The target was the DUF4760 domain-containing protein from Pasteurellaceae.

Target sequence: MELLISNNSNEYYRKRRKAYMAMRDSGVNLTVLACALNDKNATAEQKRQNFIVLDVLNAIEFICVGIKEDLFDEAVYKRMSKSSVIKDWNTLKPYIMELRRINNNNNKLFCEFEWLATKWESE

Starting binder sequence: MKRKFSDDEVIRLIARFAVQLFDDPNDNSREEKKEAFRAMIKSIIENRPDLSPETIEKMKDLLKEY

The predicted pose of the binder on its target:
């Protein structure tokens, strides 16, 4: 089996981001959702929601790496997105903490997102 | 030295950046966000002269979507 690397992703990610925001705004319990990641009895809806959240988290982490590695101008991103990034961090933090816990306390998971969000919270 | 992103990675990063920048259709700051996105694209082009012409055109096409 070989992984197919696909770059059809902008339209796909836009739909995932929208679905995530709907979950965020409707108050889906993200800690409970993260617990379902290792649950053999997870519902199809929980599996779909977990895929959406992970896709959003991976995208945010990737952008944060882009900031750290100077592809993106941090000042430009901060000017327009500081409050949105902090909101997403506060929303997703319980999910990330549970994800780290179930992965042997792997504190590297989404650590670039944590770095940027906590830096911006303190400024 | 910073990590050098491939042309594909640059496009993917910019695409995700744009989606998140414009994620609220009711945002009163949309024109400011368009200006910020243009400034970001300009900065990347200036700092990555090695990007292919095809990649630069894809970056400009992303601007047109927003």
């Amino acid at each position: 089996m070989e992984l197919l690397i696909s770059n059809n992703s902008n339209e796909y990610y836009r739909k995932r981001r929208k679905a995530y925001m709907a979950m965020r705004d409707s108050g889906v319990n993200l800690t409970v959702l993260a617990c379902a990641l290792n649950d053999k009895n997870a519902t199809a809806e929980q599996k779909r929601q977990n895929f959406i959240v992970l896709d959003v988290l991976n995208a945010i982490e990737f952008i944060c790496v882009g900031i750290k590695e100077d592809l993106f101008d941090e000042a430009v991103y901060k000017r327009m997105s500081k409050s949105s990034v902090i909101k997403d961090w506060n929303t997703l933090k319980p999910y990330i903490m549970e994800l780290r816990r179930i992965n042997n306390n792997n504190n590297k998971l989404f650590c670039e997102f944590e770095w940027l969000a906590t830096k911006w919270e303190s400024e | 030295m910073k990590r050098k992103f491939s042309d594909d990675e640059v496009i993917r990063l910019i695409a995700r950046f744009a989606v998140q920048l414009f994620d609220d259709p009711n945002d009163n700051s949309r024109e400011e966000k368009k200006e910020a996105f243009r400034a970001m694209i300009k900065s990347i082009i200036e700092n990555r002269p090695d990007l292919s012409p095809e990649t630069i055109e894809k970056m400009k096409d992303l601007l047109k979507e927003y």

All structures and outcomes here are computer predictions, not measurements.

The first mutant changed the binder's V to Y at position 19 and E to F at position 32. The prediction, in brief, was far worse. V19 had rested against the target's Y13, R14 and R17, and E32 against its M80. No reliable pose emerged, so crowding by either new ring remained a conjecture.

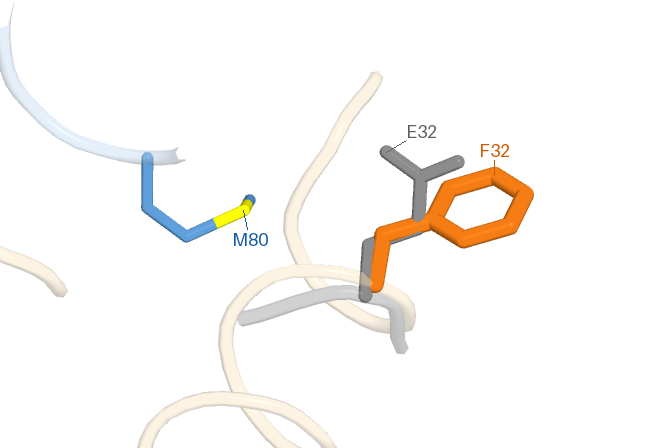
E to F at position 32 near target M80, with the mutant laid onto the earlier pose; in close-ups the old side chain is gray, the new one orange and target residues blue. Each close-up shows one of several predicted models, with close polar atoms joined by dashes; the text counts only contacts that most of the models share.

Under K to R at position 2, I to E at 14 and A to T at 36, predicted affinity fell steeply. K2 had hydrogen-bonded to the backbone of target K68, I14 had grazed target F72, and A36 had lain against target M80. The mutant could not be placed with confidence, though a charge beside F72 may have been costly.

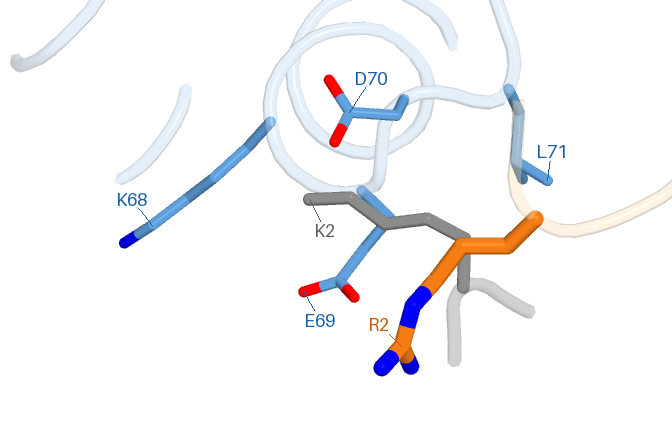
K to R at position 2, with target K68, E69, D70 and L71.

The mutant with R to F at position 16, V to I at 19 and S to A at 43 was expected to bind more strongly than the starting binder, and it became the working design. In the first helix, F16 kept the arginine's contacts with target Y13, A59 and I63 and added F62, while I19 extended to target N10. Position 43 made no lasting contact. An uncharged ring plausibly suited this largely nonpolar patch, although no edit was tested alone.

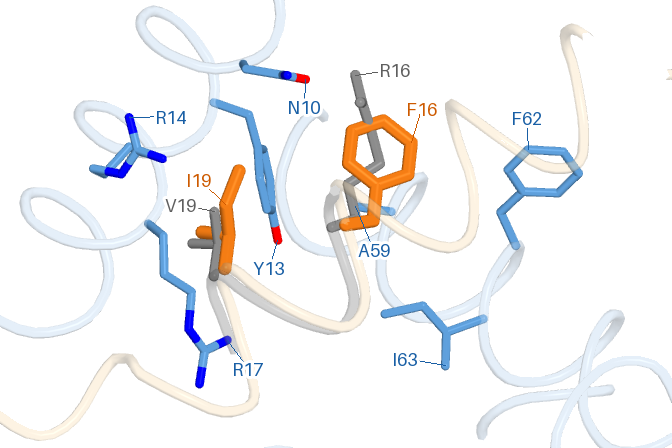
R to F at position 16 and V to I at 19, with target N10, Y13, R14, R17, A59, F62 and I63.

For R to Y at position 3, F to Y at 16 and L to E at 62, the prediction in a word was worse. Both tyrosines kept their predecessors' contacts, and E62 hydrogen-bonded to the backbone of target L4 and I5. However, the binder's Y66 lost its hydrogen bond to target R14. The new hydroxyl at position 16 may also have sat poorly among nonpolar neighbours.

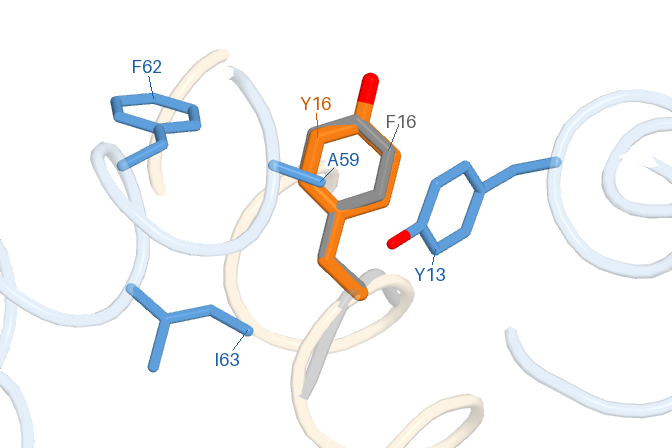
F to Y at position 16, with target Y13, A59, F62 and I63.

With R to H at position 3, F to M at 5 and L to T at 62, modelled affinity dropped sharply. No dependable complex was found. In the binder's opening loop, R3 had held target E69 through a backbone hydrogen bond, and F5 had covered target V65, G66, E69 and L71, a surface that methionine perhaps filled less well.

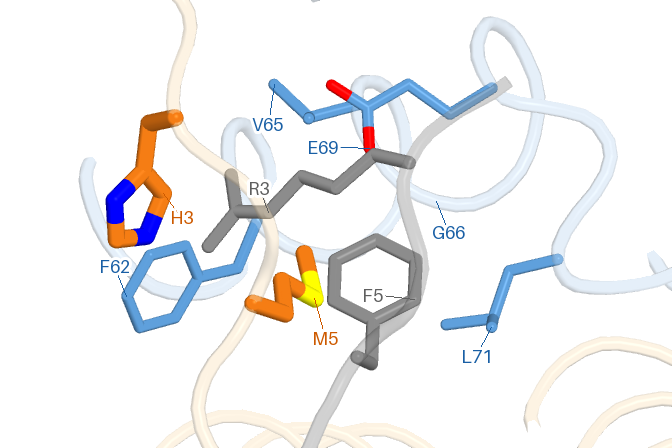
F to M at position 5 and R to H at 3, with target F62, V65, G66, E69 and L71.

The mutant carrying R to Y at position 12 and A to W at 36 was expected to bind much more weakly than the working design. R12 had only brushed target F62, whereas the small A36 lay directly against target M80. Tryptophan may not have fitted there, but no trustworthy pose was available to show it.

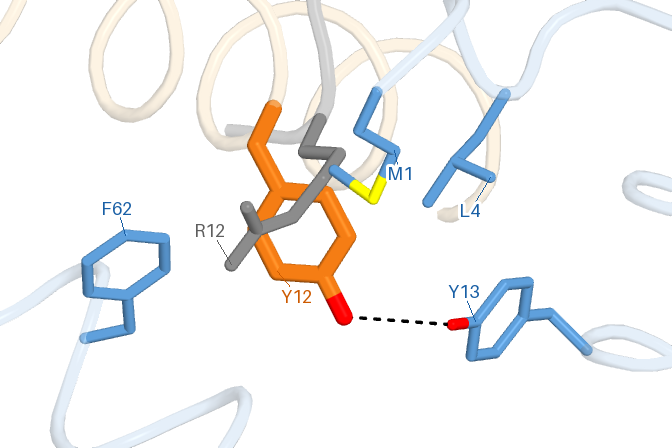
R to Y at position 12, with target M1, L4, Y13 and F62.

Taken together, F to Y at position 16, Q to E at 20 and E to K at 46 were predicted to be far worse. Y16 kept the same neighbours, and position 46 stayed off the interface. Q20 had hydrogen-bonded to target Y13 and touched R17 and I63, while E20 bonded only to target Y77. Placing a charge in this partly nonpolar setting may have added to any cost of the tyrosine.

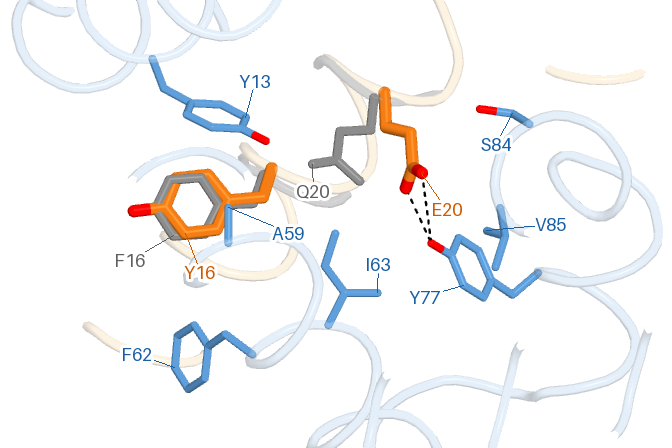
Q to E at position 20 and F to Y at 16, with target Y13, A59, F62, I63 and Y77.

Under F to M at position 16 and K to P at 33, computed affinity moved far downward. M16 touched the same target residues as the ring had, but P33 nearly lost target M80. The binder shifted, taking its I19 and Q20 off target R17. Proline lacks a backbone amide hydrogen and may have disturbed the second helix.

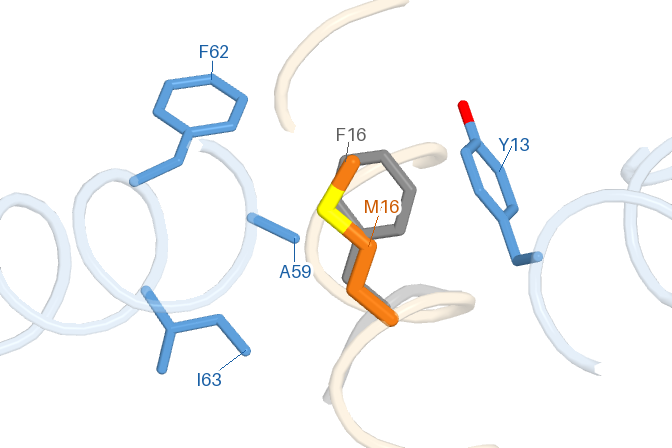
F to M at position 16, with target Y13, A59, F62 and I63.

A mutant with L to V at position 13, F to I at 17 and K to A at 33 was expected to show much weaker binding. V13 no longer reached target L71 or F72, both V13 and I17 met target I63, and A33 scarcely touched M80. The pose moved, and the binder's R3 and F5 stopped packing against target E69. The shorter side chains may have let the helices settle differently.

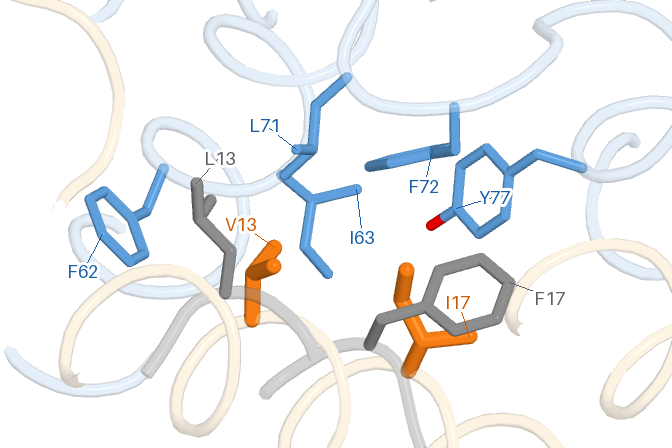
L to V at position 13 and F to I at 17, with target F62, I63, L71, F72 and Y77.

The predicted verdict on K to P at position 58 and Y to Q at 66 was far worse. Glutamine gave up the hydrogen bond from Y66 to target R14. Position 58 had no steady contact in either form, so any harm from proline probably came through the shape of the third helix.

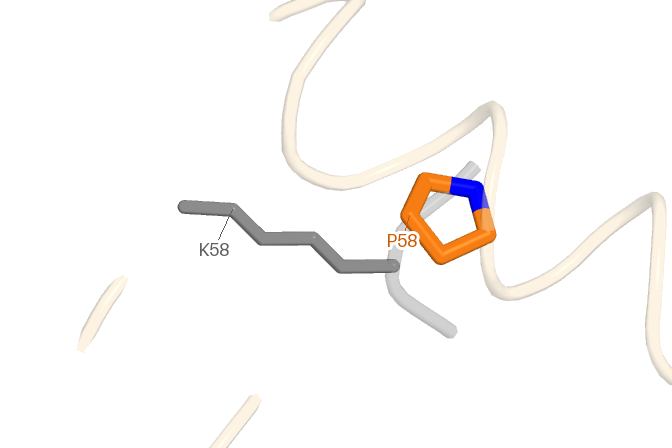
K to P at position 58, with the old binder laid onto the new pose and no target residue close enough to draw.

With E to P at position 54, L to M at 62 and Y to A at 66, predicted affinity declined. P54 stayed clear of the target, while M62 met target L4 and A66 met target M1. These gains apparently did not offset another proline in the third helix, the lost bond to target R14, or both.

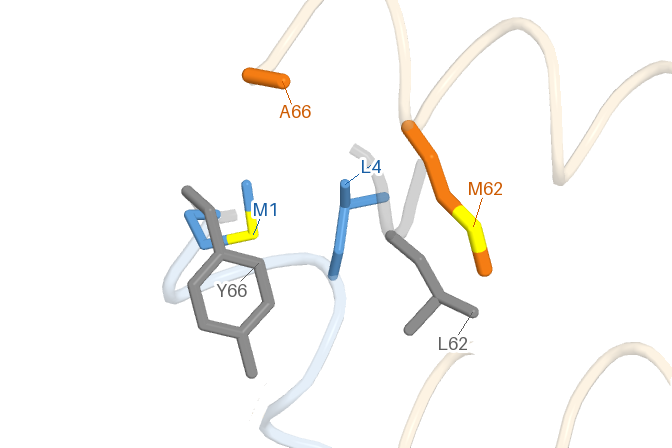
Y to A at position 66 and L to M at 62, with target M1 and L4, the old binder laid onto the new pose.

The mutant with F to L at position 16 and F to W at 17 was expected to bind on par with the working design, which was retained. L16 lost target F62, while W17 kept target F72 and Y77 and added a hydrogen bond to S81. Loss and gain may have cancelled, or both may have mattered little.

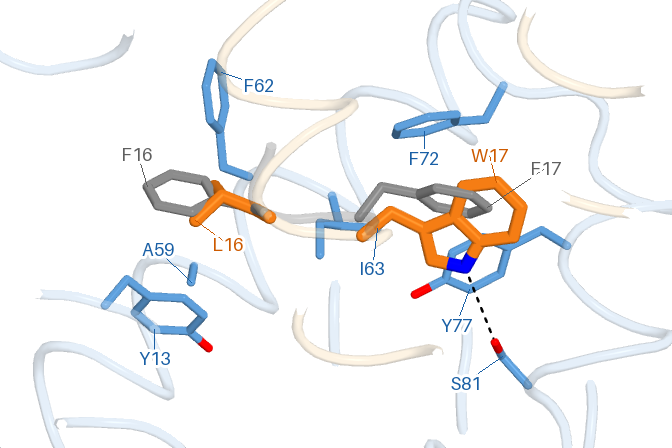
F to L at position 16 and F to W at 17, with target Y13, A59, F62, I63, F72, Y77 and S81.

For F to L at position 5, E to M at 9 and V to T at 10, the forecast was far worse. E9 had leaned on target F62, and V10 had skimmed target L71. As with the earlier replacement of F5, no credible pose remained, suggesting, without isolating it, a need for that ring.

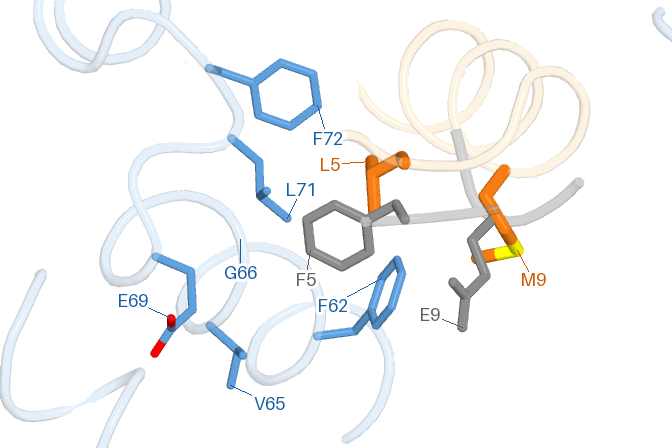
F to L at position 5 and E to M at 9, with target F62, V65, G66, E69, L71 and F72.

Under F to W at position 17, E to S at 65 and Y to L at 66, modelled affinity went down. W17 again bonded to target S81, but the binder's tail lost both the salt bridge from E65 and the hydrogen bond from Y66 to target R14. Since W17 had been tolerated before, the tail was the likelier cause.

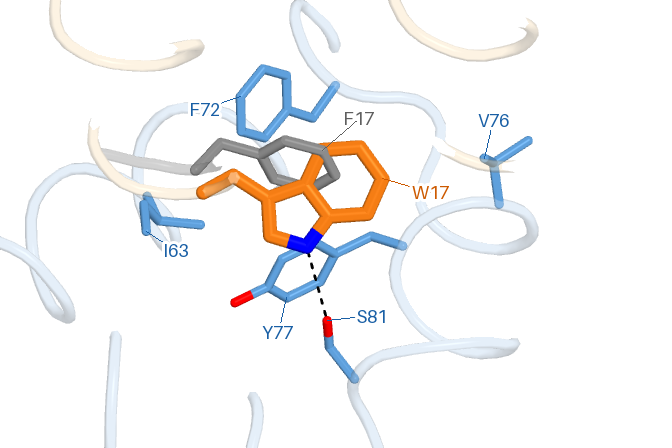
F to W at position 17, with target I63, F72, V76, Y77 and S81.

The mutant bearing E to N at position 9, F to H at 16 and K to M at 33 was predicted to bind far more weakly. M33 stayed on target M80, but N9 only grazed target F62 and H16 lost it. The binder shifted, breaking the bond between its R3 and target E69. Histidine was perhaps too polar for the patch around position 16.

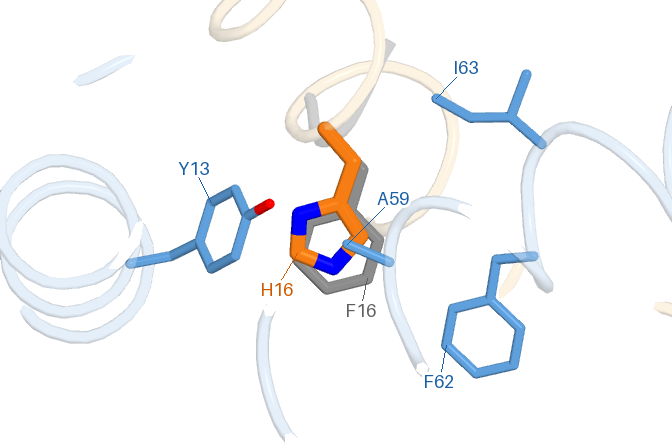
F to H at position 16, with target Y13, A59, F62 and I63.

In a word, the prediction for M to S at position 1 and F to L at 17 was better, and this mutant became the working design. S1 gave up faint contacts with target E69, D70 and L71. L17 kept target F72 and Y77, and the binder's Q20, L21 and M40 now gathered against Y77 too, at the expense of some contacts with target R17, I63 and M80. Leucine may have let its neighbours close in, though its effect was not separated from that of serine.

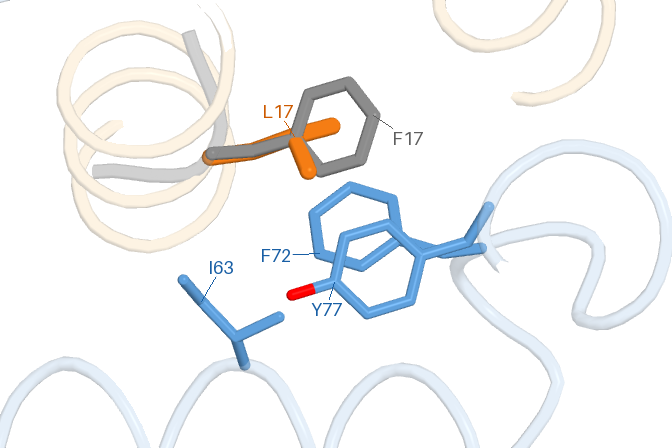
F to L at position 17, with target I63, F72 and Y77.

With R to K at position 3, L to K at 13 and I to T at 14, computed affinity fell a long way. K3 kept the backbone bond to target E69, and T14 settled against target F72. K13 touched more of the target than leucine had, adding V65 and G66, but it brought a charge among F62, L71 and F72, where shedding water was probably expensive.

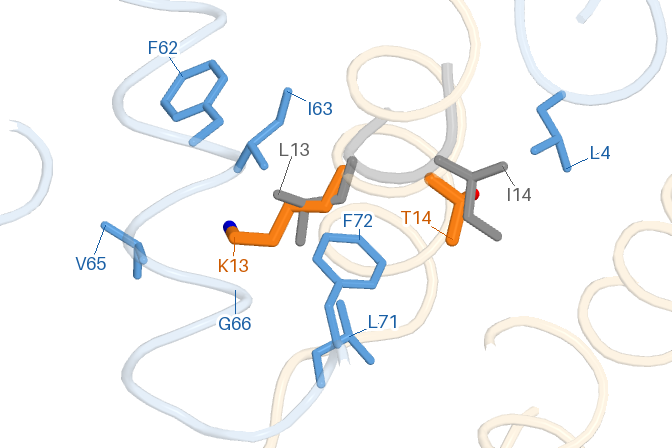
L to K at position 13 and I to T at 14, with target F62, V65, G66, L71 and F72.

The mutant with R to Y at position 3 and L to I at 62 was expected to bind about as well as the working design, which stayed in place. Y3 preserved the packing and backbone bond to target E69, an interaction that did not require arginine. I62 exchanged target L3 and L4 for the similarly nonpolar I5.

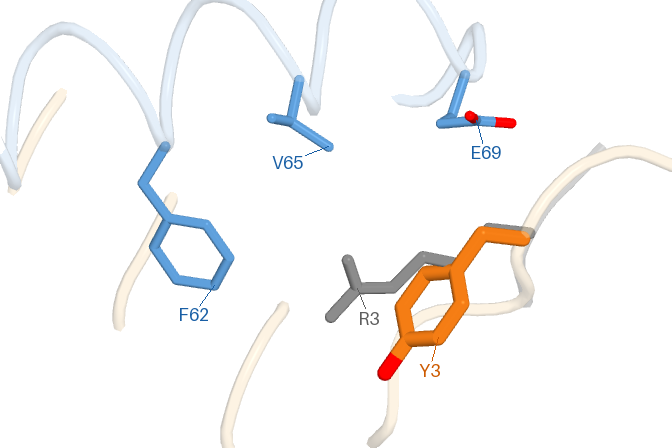
R to Y at position 3, with target F62, V65 and E69.

The predicted result of R to E at position 3, K to R at 58 and E to K at 65 was worse. E3 let go of target E69, and the binder's K2 lost its bonds to target K68 and D70. R58 gave up target L4 and only brushed I5, while K65 hardly reached target E2. Repulsion between E3 and the target's acidic E69 and D70 plausibly loosened the loop.

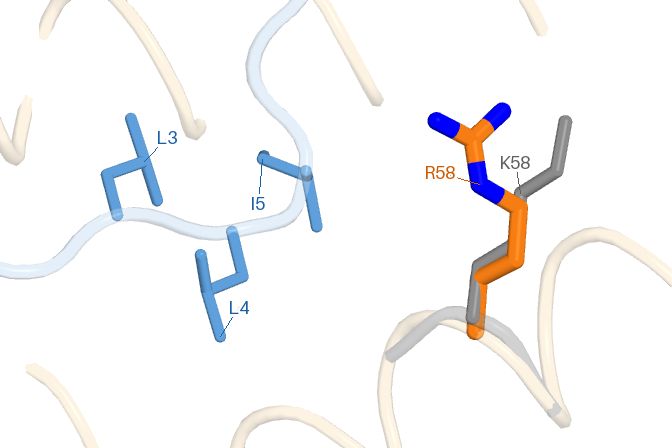
K to R at position 58, with target L3, L4 and I5.

The best design overall carried M to S at position 1, R to F at 16, F to L at 17, V to I at 19 and S to A at 43. It was predicted to bind far better than the starting binder, with a confidently modelled interface.

Final sequence: SKRKFSDDEVIRLIAFLAIQLFDDPNDNSREEKKEAFRAMIKAIIENRPDLSPETIEKMKDLLKEY

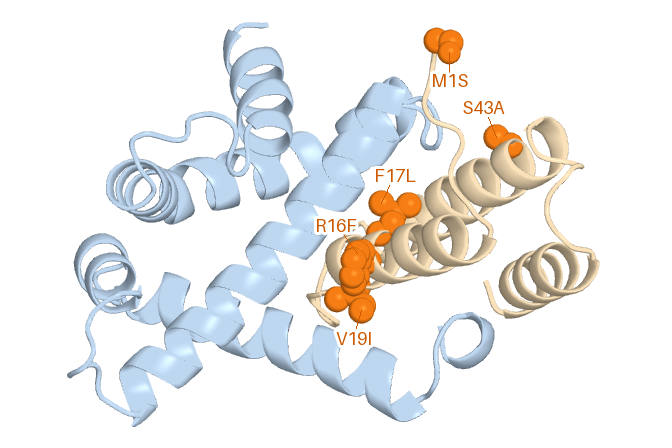
The whole final complex, with the target pale blue, the binder pale orange and side chains that differ from the start as orange spheres.

Although edits were always tested in groups, the predictions favored a nonpolar face on the binder's first helix. Its core was L13 against target F62, L71 and F72, F16 against target Y13, A59, F62 and I63, and L17 against target F72 and Y77, with I19 beside target Y13, R14 and R17. Leucine at 16 paired with tryptophan at 17 was tolerated. In the opening loop, the predictions favored the ring of F5, a lysine at 2 for target K68 and D70, and a backbone bond from position 3 to target E69, which arginine or tyrosine could supply.

Around this core, the favored design had a neutral Q20 bonded to target Y77, an acidic D23 paired with target R17, a small A36 against target M80, and nonpolar M40, I44 and L62. The predictions disfavored mutants with a charge at 13 or 14, an acid at 3 or 20, tyrosine or histidine at 16, greater bulk at 36, proline within a helix, or a replacement for Y66. Additional contacts alone did not ensure stronger predicted binding.